# Nanobody design against an MqsA family antitoxin

The target is a type II toxin-antitoxin system MqsA family antitoxin from Bacillota.

Target sequence: MDCFLCKGKLTESTTTYVADLGNIIVIVKNVPCHKCIQCGEESFSGTVVAQLERIVDQLRSTLTEIAVVNYDNRAA

Starting nanobody, numbered sequentially along the chain: QVQLVESGGGLVQAGGSLRLSCAASGFTLGYYNVAWFRRAPGKEREFVAYIDFSGSDTEYTDSVKGRFTISRDHAKNTVSLQMNSLRPEDTAVYYCAKSRDYDYDDENYWGQGTRVTVSA

All structures and effects described here are computational predictions for the interface, not measurements.

## CDR1 and CDR2 at the target's helix and strands

The first candidate carries Y31F and F53I. Binder Y31 rests against target Y17, V49, L52 and E53, and binder F53 against target E42 and F44. Predicted affinity is higher, and this becomes the working design. F31 keeps the same partners, I53 trades target E42 for Y17, and the backbone of binder T28 gains a hydrogen bond to target E53. Both new side chains plausibly suit this largely nonpolar surface, though their contributions cannot be separated.

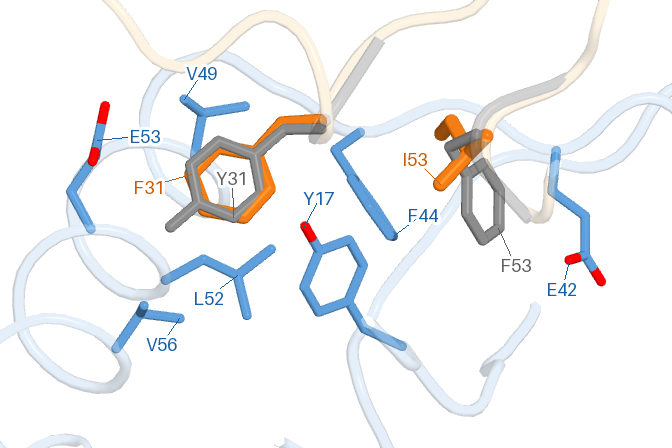
Y31F and F53I near target Y17, F44, V49 and L52, with old side chains gray, new ones orange and target residues blue. In every panel, a dashed line is a polar contact in that particular model; the text counts only contacts that most of the models share.

Next come N33D and I53D. Binder N33 touches target F4 and hydrogen-bonds to E41 and the E42 backbone, while I53 lies against target Y17 and F44. The pair is predicted to be very harmful and is dropped. No reliable pose emerges. Aspartate probably fits poorly both beside the target's glutamates and against its aromatic rings.

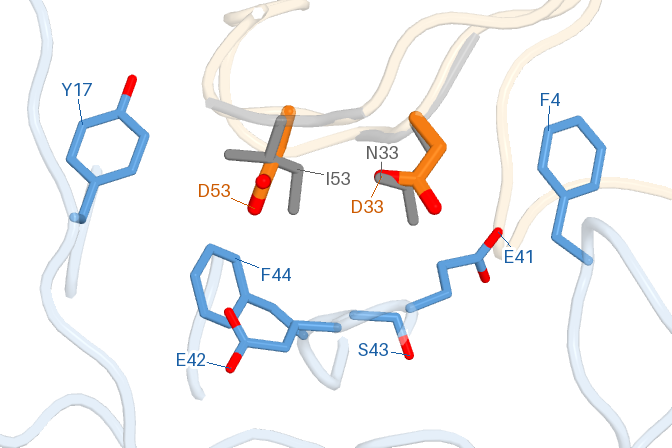
N33D and I53D laid onto the earlier pose, near target Y17, E41, E42 and F44.

## CDR3 and the surroundings of target F4

N33V removes the same asparagine's polar group, and Y102F changes a tyrosine touching target M1, L10 and S43. Predicted affinity is far lower, so neither is kept. V33 touches target E41 without hydrogen bonding, F102 finds no stable partner, and binder Y50 leaves target F4. Losing the bond to the target's E42 backbone may contribute.

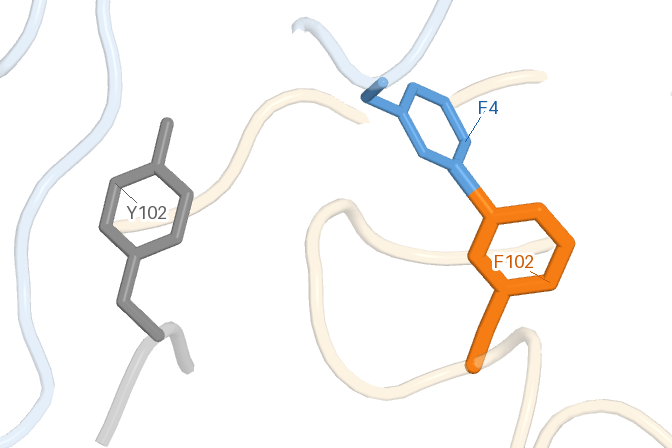
Y102F and target F4, with the old binder laid onto the new pose.

D101L and D105N remove negative charge from CDR3, where D101 touches target G46 and D105 has no lasting contact. They are expected to hurt greatly and are set aside. L101 meets target H34, binder Y102 leaves target L10 and S43, and binder T28 loses a hydrogen bond to target E53. New nonpolar contacts also form elsewhere, so the cause is unclear.

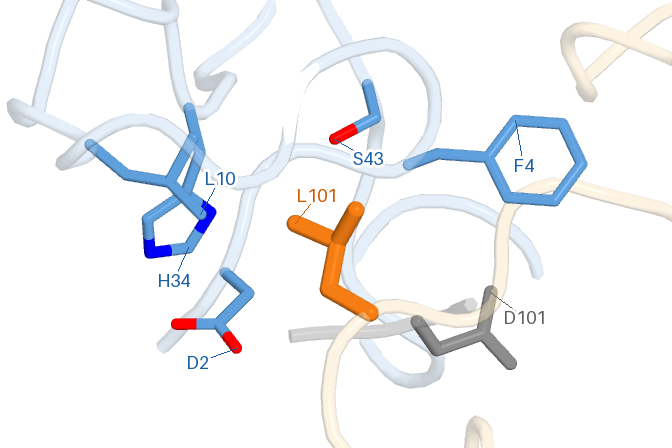
D101L near target F4, L10, H34 and S43, with the old binder laid onto the new pose.

Another candidate combines F27H, at a residue that grazes target E53, with S99D, at one lying against target F4. The combination is predicted to be helpful, and both mutations enter the working design. The new residues keep those contacts, and binder F31 extends to target V56. However, binder N33 loses target F4 and E41, and binder D52 and D57 sit near the like charge of that glutamate. These mixed changes do not readily explain the gain.

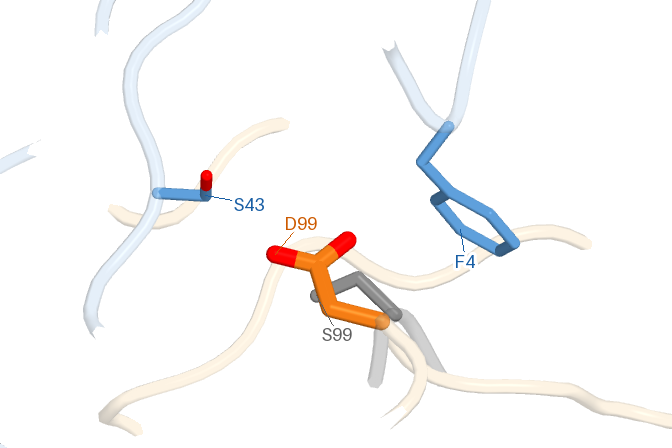
S99D beside target F4 and S43.

## The nonpolar surface around target Y17

F31Y restores a hydroxyl to the ring lying among target Y17, V49, L52, E53 and V56, while N33D alters the residue bonded to the target's E42 backbone. Predicted affinity is much lower, and the working design stands. Y31 no longer reaches target V56, and D33 touches target F4 without the backbone bond. Unlike asparagine, charged aspartate has no side-chain hydrogen bond donor, which may matter in both candidates containing it.

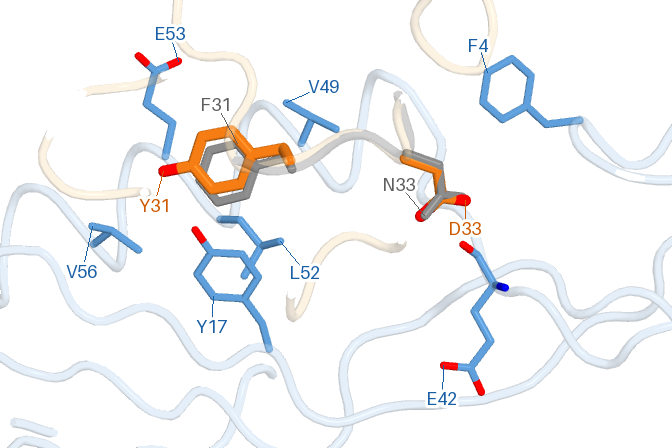
F31Y and N33D near target F4, Y17, E42, V49 and V56.

I53D replaces the side chain against target Y17 and F44, and S56G changes a serine with no regular partner. Together they are expected to hurt badly, and neither is retained. D53 only brushes target F44, G56 makes no stable contact, and binder A75 loses its backbone hydrogen bond with target D20. A carboxylate is costly to remove from water, so it is probably a poor cover for this aromatic patch.

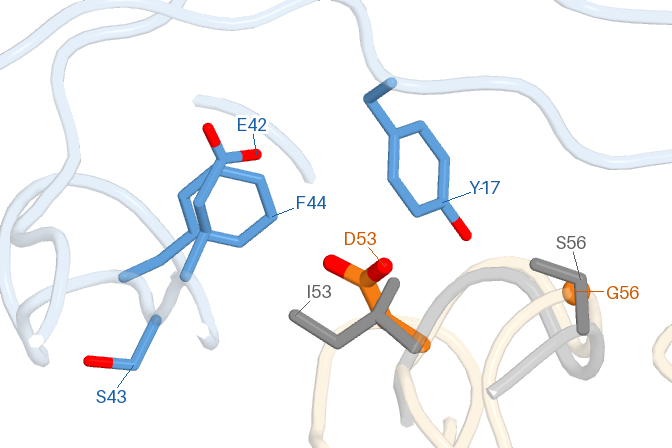
I53D and S56G with target Y17, E42, S43 and F44.

F31L and D99L put leucine in place of the ring spanning target Y17 and the helix, and of the aspartate beside target F4. This candidate is predicted to be strongly harmful and is discarded. The binder cannot be placed with confidence, so there are no contacts to explain the result or divide it between the mutations.

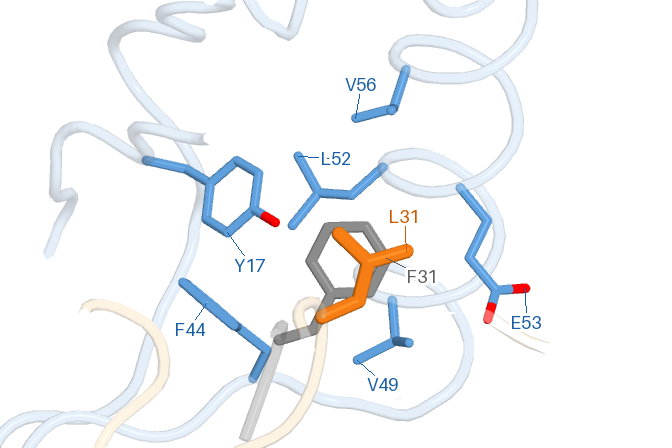
F31L with target Y17, F44, V49, L52, E53 and V56.

H27F reverts a residue at the edge of target E53, and F31V shrinks the side chain against Y17 and the target helix. With both, predicted affinity is far lower, leaving the working design unchanged. F27 remains peripheral. V31 holds target Y17, V49 and L52 but misses E53 and V56, and the backbone bond from binder A75 to target D20 disappears. Valine seems too short to cover the patch.

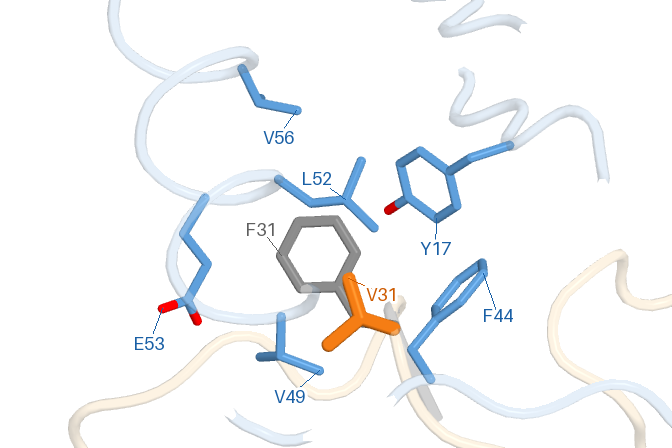
F31V near target Y17, V49, L52, E53 and V56.

F31V is then paired with I53F, changing both the ring on the target helix and the isoleucine against target Y17 and F44. The pair is expected to hurt and is not adopted. V31 again falls short of target E53 and V56, while F53 touches target Y17, E42 and F44. The loss is milder than in the previous candidate, perhaps because the larger residue at 53 partly compensates or because binder A75 keeps its bond.

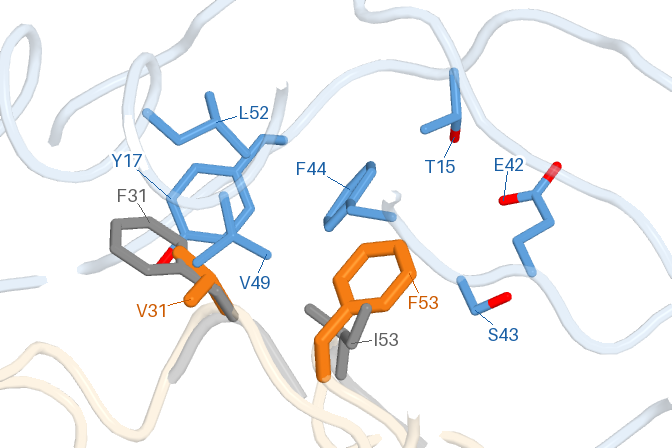
F31V and I53F among target Y17, E42, F44, V49 and L52.

F31D puts a charge in place of that same ring on the target helix, and Y102D replaces a tyrosine that now only skims target M1. Predicted affinity is much lower, and both are dropped. The binder adopts a different pose, with D31 lacking a stable contact and D102 hydrogen-bonding to target V68, N70 and N73. These new bonds apparently cannot replace the original nonpolar contacts.

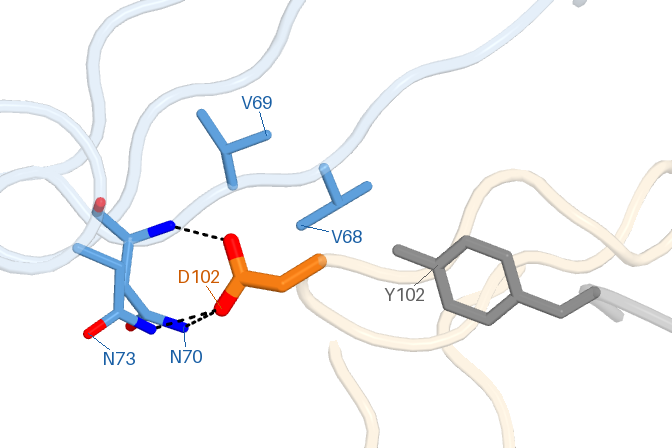
Y102D near target V68, V69, N70 and N73, with the old binder laid onto the new pose.

## CDR3 and the target's N-terminal region

V34A and A97M change binder residues that each make only glancing contact with target F4. The mutations are predicted to be harmful and are not carried forward. A34 stays marginal, M97 settles against target F4, and binder R100 gains a salt bridge to target D2. Added contacts do not account for the loss, which might instead reflect disturbed packing within the nanobody.

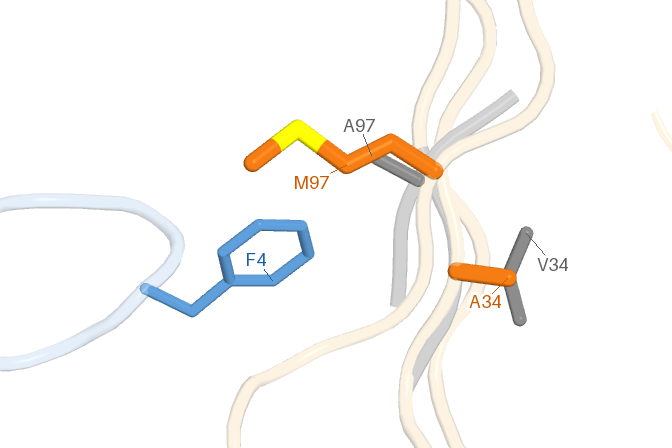
V34A and A97M beside target F4.

In the working design, D101 has no consistent partner and Y102 lightly touches target M1. Changing them with D101T and Y102W is expected to hurt severely, so both stay as they were. T101 remains unengaged, while W102 reaches target F4 in a shifted pose where binder A35, Y50 and D99 all lose that ring. The bulky tryptophan may displace a better arrangement.

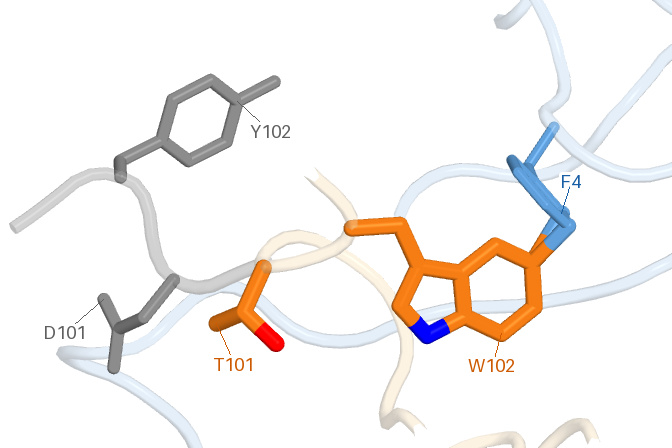
D101T and Y102W with target F4, the old binder laid onto the new pose.

R100Q and Y102N place neutral amides at positions that just reach target M1. Predicted affinity is higher, and the working design takes both. Q100 hydrogen-bonds to the backbone of target F44, N102 has no fixed contact, and binder Y104 comes against target F4. The smaller side chains may let CDR3 settle more closely, though neither mutation is tested alone.

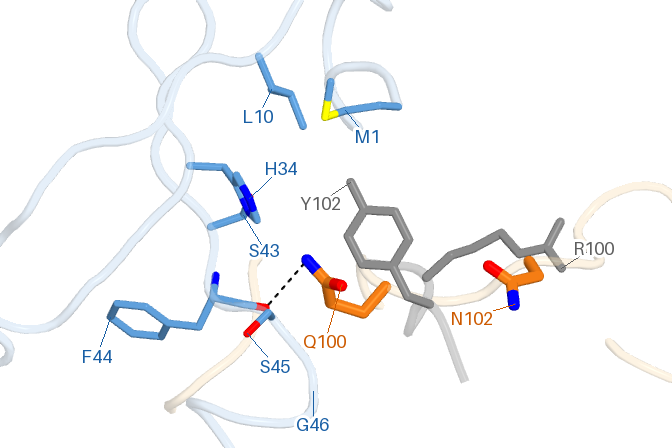
R100Q and Y102N near target M1, S43, F44 and S45.

## Polar contacts at target E41, E42 and E53

A35K and Y50N alter residues that both touch target F4, with Y50 also contacting target L5 and hydrogen-bonding to E41. This pairing is predicted to be harmful and is left out. K35 reaches target F4 and L5, and N50 keeps L5 and the E41 bond but loses F4. Binder I53 also leaves target Y17. Poorer coverage of the target's aromatic rings is a plausible cause.

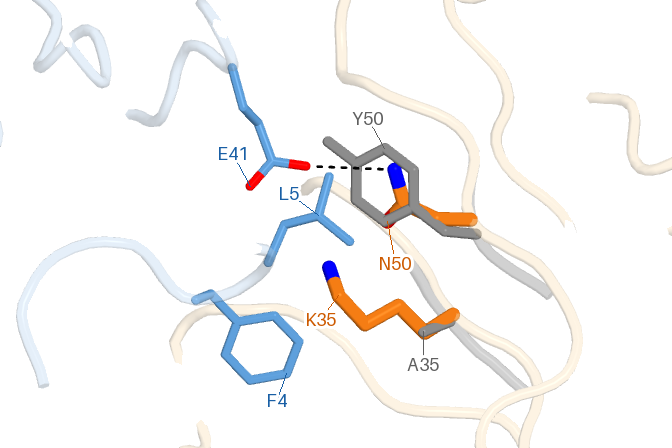
A35K and Y50N with target F4, L5 and E41.

N33H changes the residue bonded to the target's E42 backbone, and Y50E the tyrosine against target F4, L5 and E41. The result is a far lower predicted affinity, and the working design holds. H33 preserves the backbone bond and adds one to target E41. E50 keeps target L5 but loses F4 and brings its negative charge near E41, making it the likelier source of the loss.

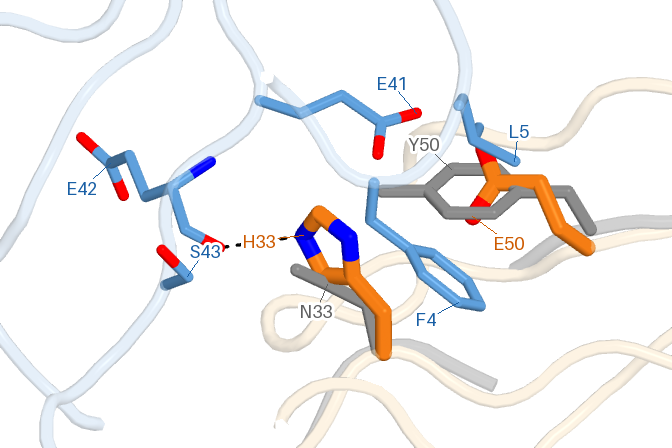
N33H and Y50E near target F4, L5, E41 and E42.

T28N and N33S change residues that hydrogen-bond to target E53 and the E42 backbone, respectively. They are expected to hurt considerably, and neither is kept. N28 scarcely meets target E53, and S33 touches target F4 with no bond to E42. Both replacements are polar, which suggests that these bonds depend on side-chain length and shape as well.

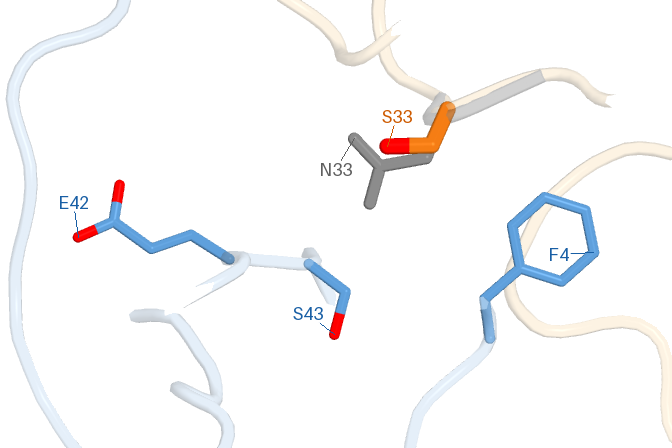
N33S beside target F4, E42 and S43.

## The whole interface

The best design carries F27H, Y31F, F53I, S99D, R100Q and Y102N. Its predicted affinity is far higher than that of the starting nanobody, and its interface is modelled with confidence.

Final sequence: QVQLVESGGGLVQAGGSLRLSCAASGHTLGFYNVAWFRRAPGKEREFVAYIDISGSDTEYTDSVKGRFTISRDHAKNTVSLQMNSLRPEDTAVYYCAKDQDNDYDDENYWGQGTRVTVSA

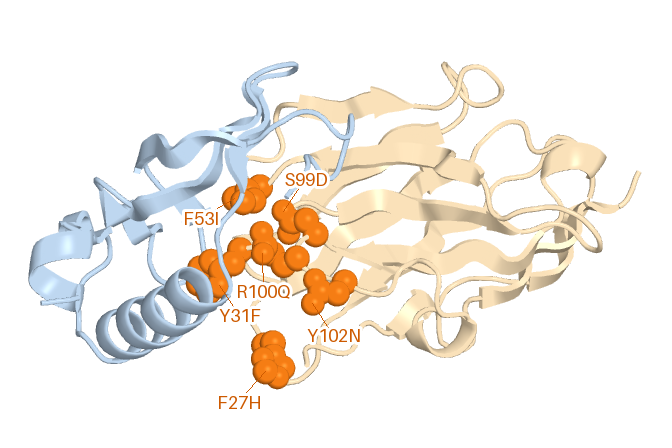
The final complex, with the target pale blue, the binder pale orange and side chains that differ from the start as orange spheres.

Because mutations come in pairs, preferences at single positions are inferences. The predictions favor phenylalanine at binder position 31, spanning target Y17 and the helix from V49 to V56, and a nonpolar residue such as isoleucine at 53, against target Y17 and F44. Around target F4, they favor a small A35 and aromatic Y50, accompanied by D99 and Y104.

The favored polar contacts use neutral binder residues: T28 with target E53, Y50 with target E41, and the amides N33 and Q100 with the target backbone at E42 and F44. The binder's framework adds a backbone bond from A75 to target D20.

The predictions argue against shrinking position 31, replacing N33, crowding target F4 with tryptophan at 102, and placing acidic residues at binder positions 31, 33, 50 or 53, where they would face nonpolar surface or the target's glutamates.